# A nanobody against a probable Fe(2+)-trafficking protein from Myxococcota

Target sequence: MARNVTCIKLGREAEGLEKPPFKGDLGQRVFDNVSKDAWRMWLEHSKMLINEYRLDLTSEQGQRIWMTELEKYFWGDGSELPPEFQPKG

Starting nanobody: QVQLQESGGGLVAAGGSLRLSCAASGNTSSIFITGWYRQAPGKERELVASILNDGGTNYADSVKGRFTISRDNAKNTVYLAMASLKPEDTAVYYCAAILLLPSDDADDDDMFSNYWGQGTQVTVSS

Predicted structure:
Amino acid sequence: MARNVTCIKLGREAEGLEKPPFKGDLGQRVFDNVSKDAWRMWLEHSKMLINEYRLDLTSEQGQRIWMTELEKYFWGDGSELPPEFQPKG
Amino acid sequence: QVQLQESGGGLVAAGGSLRLSCAASGNTSSIFITGWYRQAPGKERELVASILNDGGTNYADSVKGRFTISRDNAKNTVYLAMASLKPEDTAVYYCAAILLLPSDDADDDDMFSNYWGQGTQVTVSS
């Protein structure tokens, strides 16, 4: 019943999302290549980004940063930890 | 669909305390983050504090140590406890809920749905 994907983050078959998380090419790419478990991992990672960058997800800039980091998380070198893990100001 | 109702605003002397409440109804299980925002006359709306669905919190530097955001899941209510209030804290305070929604609608360009309360006035007298 549940559909499976070859999850790019986990490197194995895993249960996929029931539908794309958002419309457009990136949303479809996530739907095709990212499992439910990997999506949850991204959501947890993104909370660190929201906290460290103080992202305002009601704003276009905040959403754009979140989406850019999403793409890096799955298809880039990985999303880097925010600089605030090195507390220096 | 989420509906938010703020309460707890009012007039308070400098150094005083106040607790704002944001009661949520509707599809509250989909809320990813709840935030308190404020807008003083002639200024842009700013994020004051936020609480993530896992309980993580974030604060603007101007309120750290004085304000505390918290959530009562049984009541679907998020609170902003404000202490050591200053005249600079005078503003209309808004509650906002941010939902991450799967794409159900071909016309929806955003994965974030934002719902706002009507706002509650906080006035801190000197």
């Amino acid at each position: 019943m549940a559909r499976n994907v070859t999850c790019i983050k986990l490197g194995r078959e895993a249960e996929g999302l029931e539908k794309p998380p958002f419309k457009g090419d990136l949303g479809q790419r996530v739907f095709d290549n990212v499992s439910k478990d990997a999506w949850r991992m991204w959501l947890e990672h993104s909370k660190m980004l929201i906290n460290e960058y103080r992202l305002d997800l009601t704003s276009e800039q905040g959403q754009r940063i979140w989406m850019t980091e999403l793409e890096k998380y799955f298809w880039g070198d990985g999303s880097e930890l925010p600089p605030e893990f090195q507390p220096k100001g | 669909q989420v509906q938010l109702q703020e309460s707890g605003g009012g007039l308070v002397a400098a150094g005083g305390s106040l607790r704002l409440s944001c009661a949520a109804s509707g599809n509250t299980s989909s809320i990813f983050i709840t935030g308190w925002y404020r807008q003083a006359p002639g200024k842009e709306r700013e994020l004051v504090a936020s609480i993530l669905n896992d309980g993580g919190t974030n604060y603007a530097d101007s309120v750290k140590g004085r304000f505390t955001i918290s959530r009562d899941n049984a009541k679907n209510t998020v609170y902003l406890a404000m202490a050591s209030l200053k005249p600079e804290d005078t503003a209309v305070y808004y509650c906002a809920a941010i939902l991450l929604l799967p794409s159900d609608d071909a016309d929806d360009d955003d994965m974030f749905s934002n719902y706002w309360g009507q706002g509650t006035q906080v006035t801190v007298s000197s």

Residues are numbered sequentially along each chain, without an antibody numbering scheme. The structures and binding outcomes here are computed predictions, not measurements.

The site spans a target loop from Lys19 to Lys23, a helix carrying Lys47, Ile50 and Asn51, a loop from Arg54 to Thr58, and a helix carrying Gln63 and Trp66. The nanobody's CDR1 and CDR2 loops face the first helix, while its long CDR3 reaches the rest. Each design is built on the current lead, initially the starting nanobody, and compared with it.

## CDR1 and the target's Lys47 helix

The first design changes phenylalanine 32 to arginine in CDR1. Predicted affinity falls sharply, and the change is dropped. The phenylalanine rests against target Lys47, Ile50 and Leu57, whereas the variant has no reliable placement on the target. A positive charge probably fits poorly among hydrophobic side chains and beside a lysine.

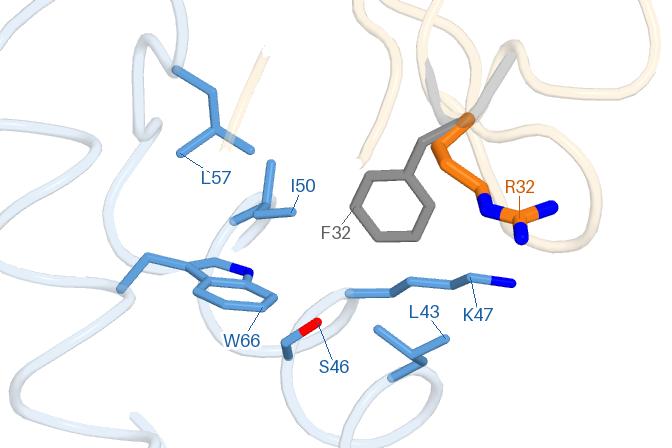
Phenylalanine 32 to arginine, laid onto the earlier pose near target Lys47, Ile50 and Leu57, with the old side chain gray, the new one orange and target residues blue. Throughout, dashed lines are the polar contacts of just the one model drawn; some don't hold up in repeat predictions, and the text doesn't count them.

## CDR3 along the target's Lys19 loop

Changing aspartate 104 to phenylalanine and alanine 106 to serine in CDR3 is predicted to preserve affinity, so the lead stays. Position 104 trades a salt bridge with target Lys19 for packing against Lys19 and Pro20, while position 106 loses its backbone hydrogen bond to target Lys23. The new packing may offset the lost polar contacts.

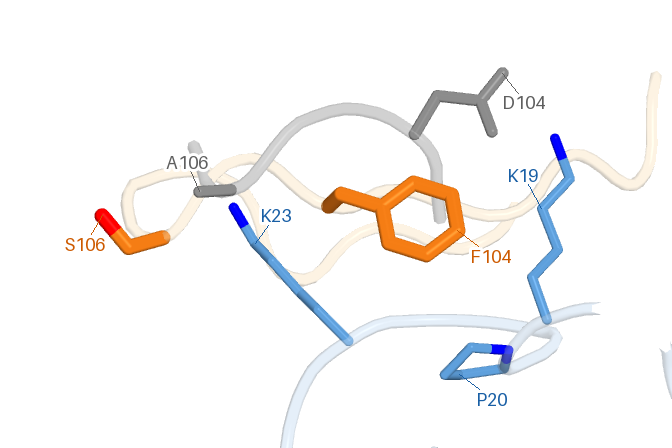
Aspartate 104 to phenylalanine and alanine 106 to serine beside target Lys19, Pro20 and Lys23, with the old binder laid onto the new pose.

According to the prediction, changing methionine 111 to isoleucine makes the binder no better or worse at holding the target. Both side chains touch target Phe22 and Trp66, but isoleucine meets Met67 instead of Trp39. This hydrophobic patch seems to accept either shape. The lead keeps methionine.

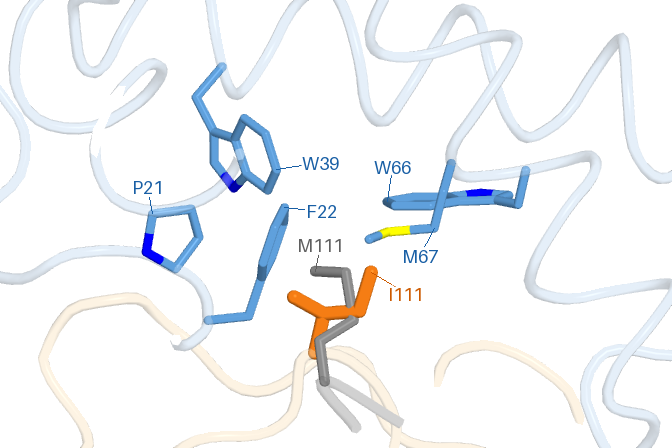
Methionine 111 to isoleucine among target Phe22, Trp39, Trp66 and Met67.

## CDR2 and CDR3 on either side of the site

With aspartate 54 to glutamate, isoleucine 98 to leucine, aspartate 104 to arginine and asparagine 114 to glycine, the binder is expected to bind less readily, and the design is set aside. No dependable pose emerges. In the lead, Asp54 and Asp104 pair with target Lys47 and Lys19, Ile98 touches target Leu57 and Thr58, and Asn114 touches Thr58. Arginine could repel Lys19, but its effect cannot be separated from the others.

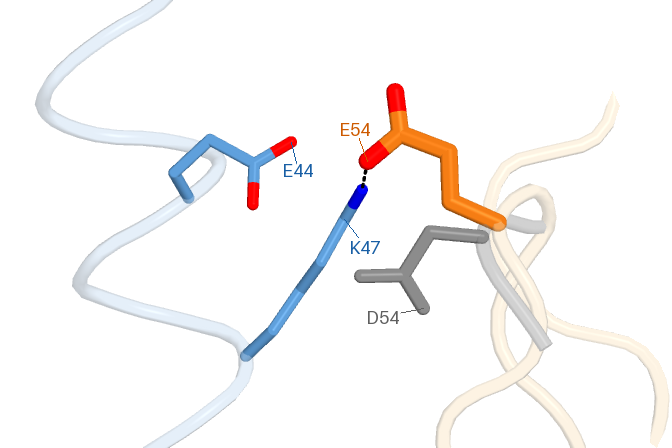
Aspartate 54 to glutamate near target Glu44 and Lys47.

Changing aspartate 107 to glutamate neither helps nor hurts predicted binding and is not kept. The aspartate only grazes target Lys23, and the glutamate finds no lasting partner, so this CDR3 position appears peripheral.

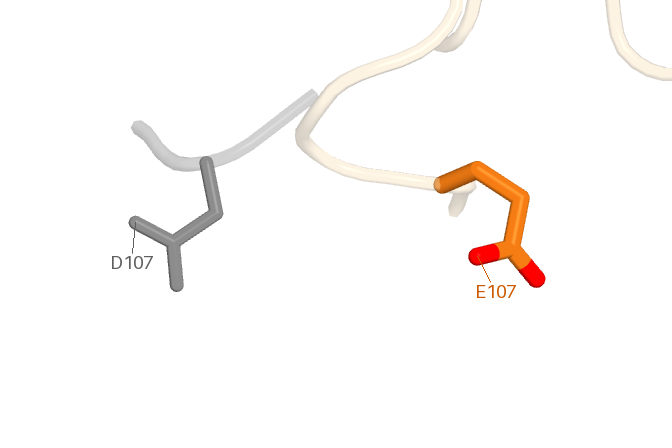
Aspartate 107 to glutamate, with the old binder laid onto the new pose and no target residue near enough to draw.

The next design combines leucine 52 to lysine, asparagine 58 to serine, leucine 100 to phenylalanine and aspartate 105 to leucine. Predicted affinity is much worse, and the lead stands. Originally, Leu52 lies against target Lys47, Asn58 against Asn51 and Leu100 against Trp66, while Asp105 brushes Lys23. The variant's pose is too uncertain to interpret, though a lysine facing Lys47 is one plausible liability.

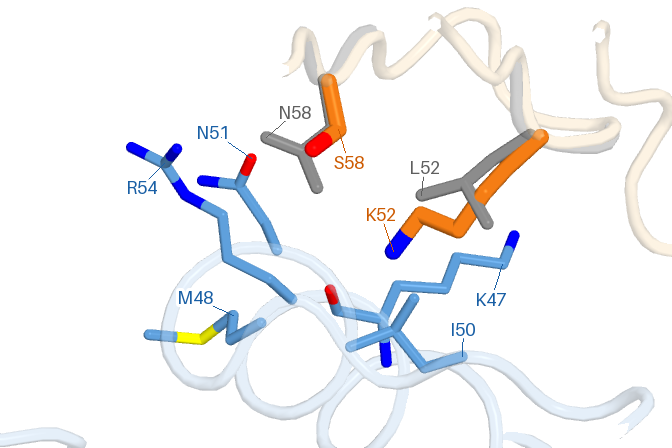
Leucine 52 to lysine and asparagine 58 to serine, laid onto the earlier pose near target Lys47, Ile50 and Asn51.

Compared with the current lead, changing leucine 52 to phenylalanine, aspartate 54 to asparagine, methionine 111 to alanine and asparagine 114 to serine is predicted to reduce affinity. The pose shifts, and binder positions 52, 53 and 54 lose their contacts with target Lys47. Ala111 still touches target Phe22 and Trp66 but misses Trp39, and Ser114 leaves Thr58. The framework also loses packing on target Asp56 and a salt bridge to Arg54. With losses so widespread, no single change can be blamed, and none is kept.

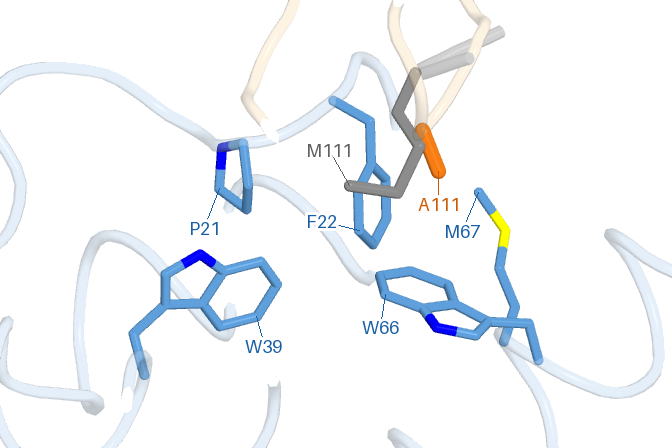
Methionine 111 to alanine near target Phe22, Trp39 and Trp66.

## Around target Asn51 and Gln63

According to the prediction, changing glycine 56 to serine, serine 103 to alanine, aspartate 110 to leucine and asparagine 114 to alanine makes the binder better at holding the target. This design becomes the current lead.

Ser56 supplies a hydrogen bond to target Asn51, which glycine has no side chain to make. Ala103 retains the backbone hydrogen bond to target Pro20 and extends its packing from Phe22 to Pro20 and Lys23. Leu110 settles against target Gln63, which the aspartate only skimmed. These gains apparently outweigh a lighter touch on target Thr58 at position 114 and the loss of binder Asp54's salt bridge, though the credit belongs to the set.

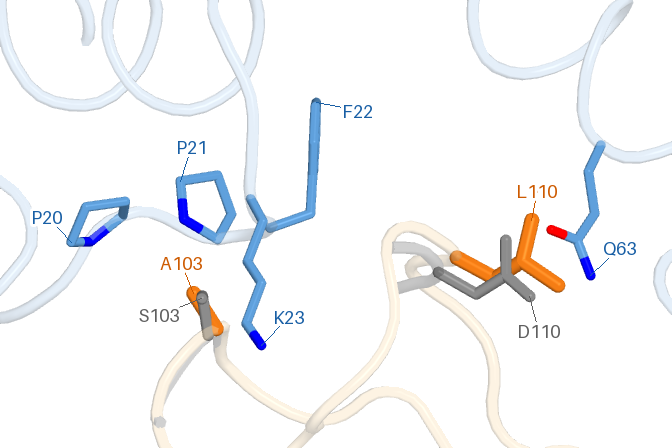
Serine 103 to alanine and aspartate 110 to leucine beside target Pro20, Phe22, Lys23 and Gln63.

After asparagine 58 to tyrosine, tyrosine 59 to threonine, leucine 110 to isoleucine and phenylalanine 112 to leucine, the binder is expected to bind far less readily, so the lead is unchanged. Position 58 gives up its hydrogen bond to target Asn51 and leans on Arg54, while positions 59 and 110 lose steady contact. Leu112 keeps target Trp66 and gains a backbone hydrogen bond to Gln63, but no longer packs against Leu57 or Gln63. The smaller side chain may be unable to span that surface.

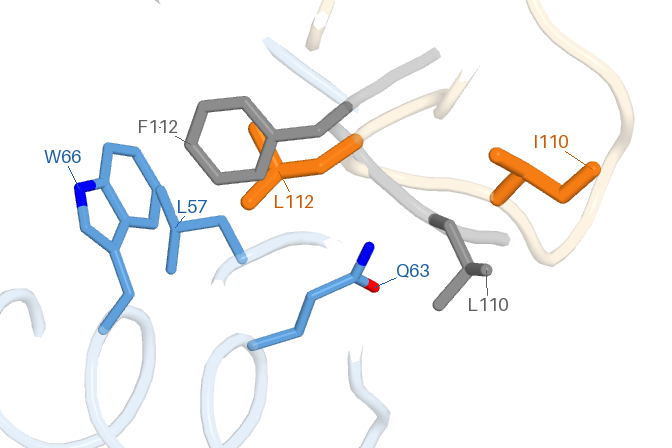
Phenylalanine 112 to leucine and leucine 110 to isoleucine near target Leu57, Gln63 and Trp66.

## CDR2 against the Lys47 helix

Changing leucine 52 to glutamine and tyrosine 59 to tryptophan hurts predicted binding, and both are discarded. Glutamine hydrogen-bonds to target Asn51 and the Lys47 backbone but gives up leucine's packing on Ile50 and Asn51. Trp59 loses the backbone hydrogen bond to target Arg54. New hydrogen bonds need not pay off, since polar groups must shed water to form them.

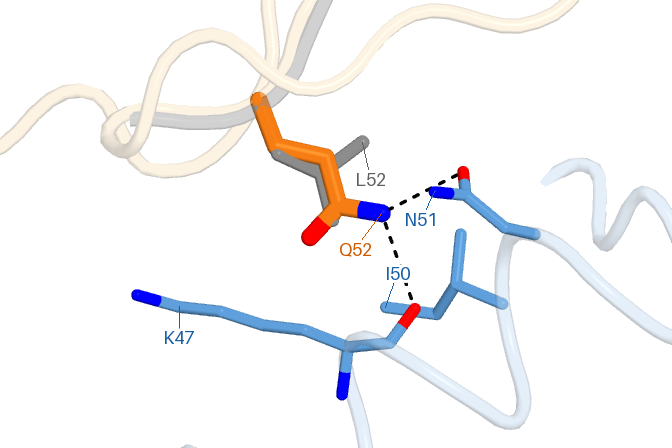
Leucine 52 to glutamine beside target Lys47, Ile50 and Asn51.

Another design pairs leucine 52 to methionine with asparagine 53 to tryptophan. Predicted affinity drops steeply, and the lead remains. Methionine keeps target Lys47 and Ile50 but loses Asn51, and tryptophan replaces a hydrogen bond to Lys47 with packing on Leu43 and Lys47. Binder Asp54 regains its salt bridge, but Phe32, Tyr37 and Ser56 lose contacts, suggesting that the added bulk disturbs the surrounding fit.

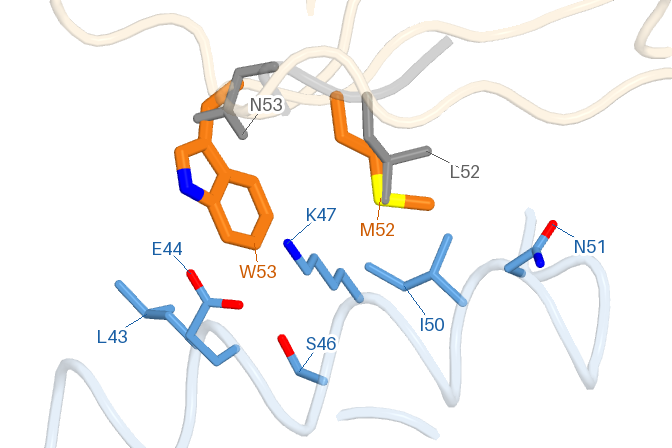
Leucine 52 to methionine and asparagine 53 to tryptophan near target Leu43, Lys47, Ile50 and Asn51.

## The hydrophobic surfaces at target Trp66 and Leu57

Changing methionine 111 to proline is predicted to enhance affinity, and this design becomes the current lead. Proline keeps target Phe22 and Trp66, gives up Trp39, and adds Gln63 and Met67. Nearby, binder Asp109 forms a salt bridge with target Arg64, and Leu110 reaches Glu60. Isoleucine also reached Met67 without a gain, so proline's advantage may come from its ring constraining the backbone and positioning its neighbors.

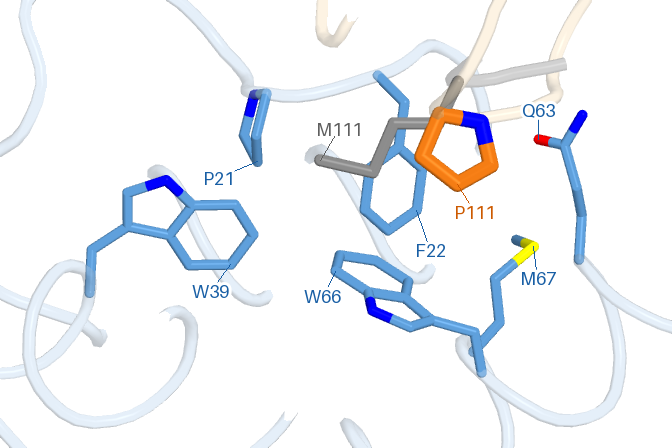
Methionine 111 to proline among target Phe22, Gln63, Trp66 and Met67.

According to the prediction, changing phenylalanine 32 to tyrosine and isoleucine 33 to phenylalanine makes the binder much worse at holding the target. Neither is kept. Tyr32 adds hydrogen bonds to target Ser46 and the Leu43 backbone and packs on Lys47, Ile50 and Leu57, while Phe33 keeps Ile50 but loses Leu57. These contacts do not explain so large a decline.

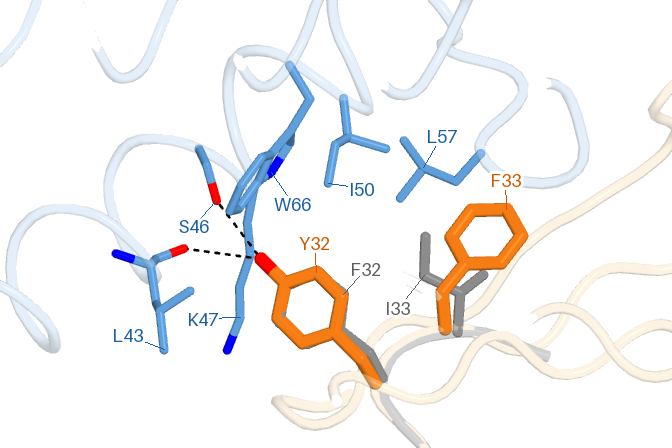
Phenylalanine 32 to tyrosine and isoleucine 33 to phenylalanine near target Leu43, Ser46, Ile50 and Leu57.

With phenylalanine 32 to glutamine, leucine 52 to glycine, aspartate 104 to glutamate and proline 111 to phenylalanine, the binder is expected to bind far less readily, and the lead holds. The variant cannot be placed with confidence. It removes hydrophobic side chains that cover target Lys47, lengthens the partner of Lys19, and puts a large ring where proline fits against Trp66. Any of these could contribute.

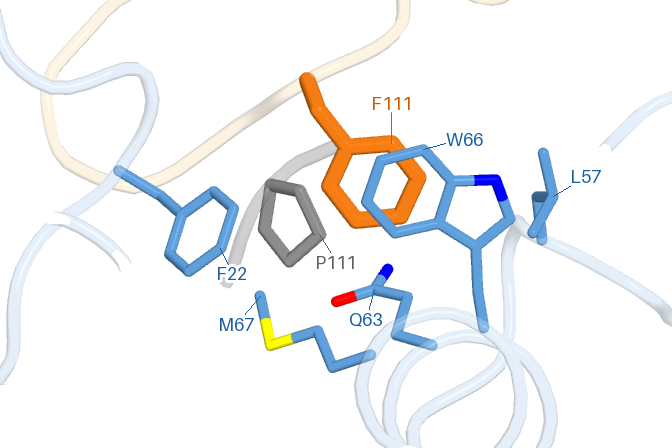
Proline 111 to phenylalanine near target Phe22, Gln63, Trp66 and Met67.

## CDR3 between target Thr58 and Lys19

Changing isoleucine 98 to valine and proline 102 to threonine helps predicted binding, giving a new current lead. The partners stay the same: target Leu57 and Thr58 for position 98, and Lys19 for 102. Elsewhere, binder Phe32 regains target Leu57, Ile33 loses its packing, and Asn58 shifts its hydrogen bond to the Asn51 backbone. A subtle resettling is possible, but the contacts give no clear explanation.

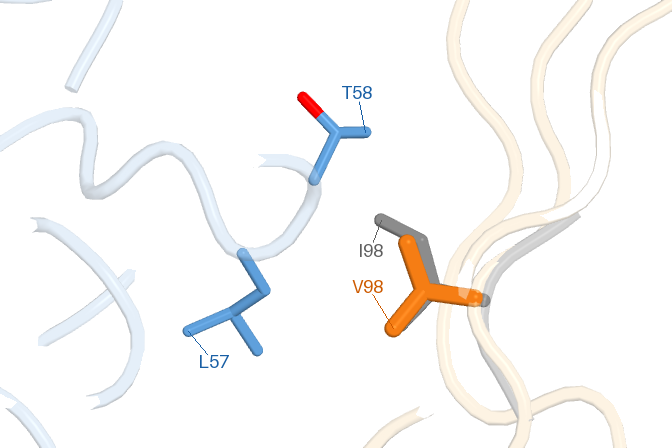
Isoleucine 98 to valine beside target Leu57 and Thr58.

A further design combines threonine 102 to alanine, alanine 103 to tryptophan, leucine 110 to serine and phenylalanine 112 to tyrosine. Predicted affinity is far lower, and the changes are dropped. Ala102 loses target Lys19, and Trp103 packs along that loop without the backbone hydrogen bond to Pro20. Ser110 exchanges packing on target Glu60, Gln63 and Arg64 for a hydrogen bond to Gln63. Tyr112 keeps its packing but bonds to the target Leu57 backbone instead of Gln63. The lost backbone pairing and leucine packing are plausible causes.

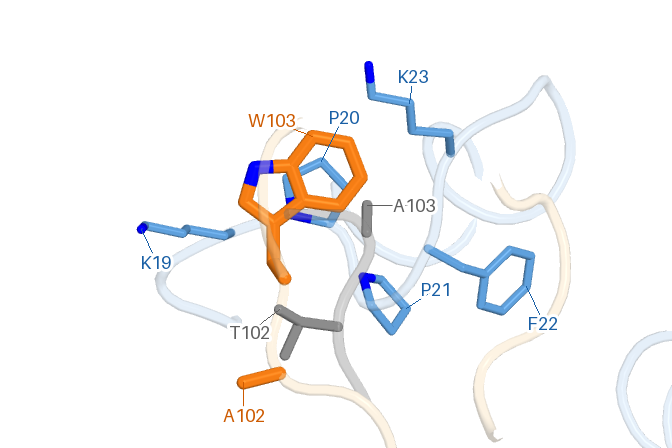
Alanine 103 to tryptophan and threonine 102 to alanine along target Lys19, Pro20, Phe22 and Lys23.

## The whole interface

The best design overall carries Ser56, Val98, Thr102, Ala103, Leu110, Pro111 and Ala114. It is predicted to bind far better than the starting nanobody, with a confidently modelled interface.

Final nanobody: QVQLQESGGGLVAAGGSLRLSCAASGNTSSIFITGWYRQAPGKERELVASILNDGSTNYADSVKGRFTISRDNAKNTVYLAMASLKPEDTAVYYCAAVLLLTADDADDDLPFSAYWGQGTQVTVSS

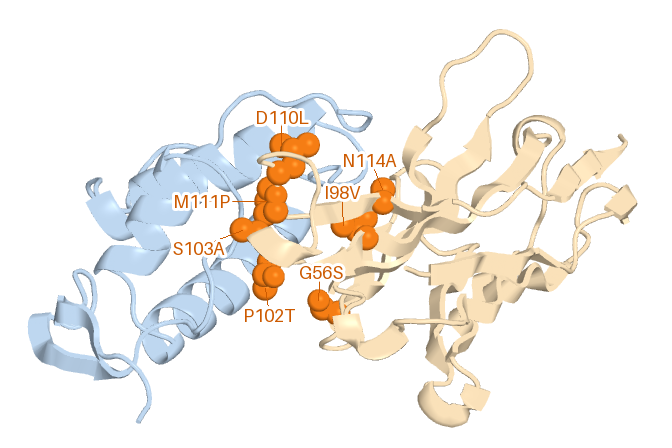
The final complex, with the target pale blue, the binder pale orange and side chains that differ from the start as orange spheres.

The predictions favor hydrophobic coverage of the target's helices. Binder Phe32 covers target Lys47, Ile50 and Leu57, with Leu52 also on Lys47. In CDR3, leucine at 110, proline at 111 and phenylalanine at 112 cover the surface around target Gln63 and Trp66, and valine at 98 meets Leu57 and Thr58. A small residue at 103 appears to suit the backbone pairing with target Pro20.

Around these, the favored design places short polar side chains: Asn53 for target Lys47, and Ser56 and Asn58 for Asn51. Binder Asp61, Asp104 and Asp109 pair with target Arg54, Lys19 and Arg64, although the Lys19 salt bridge seems replaceable.

The predictions argue against positive charge facing the target's lysines, tryptophan at 53 or 103, and trading hydrophobic packing for hydrogen bonds. Every design that replaces Phe32 or Leu52 fares worse. Most of these warnings come from combined changes, however, and only arginine at 32 is shown to be unfavorable on its own.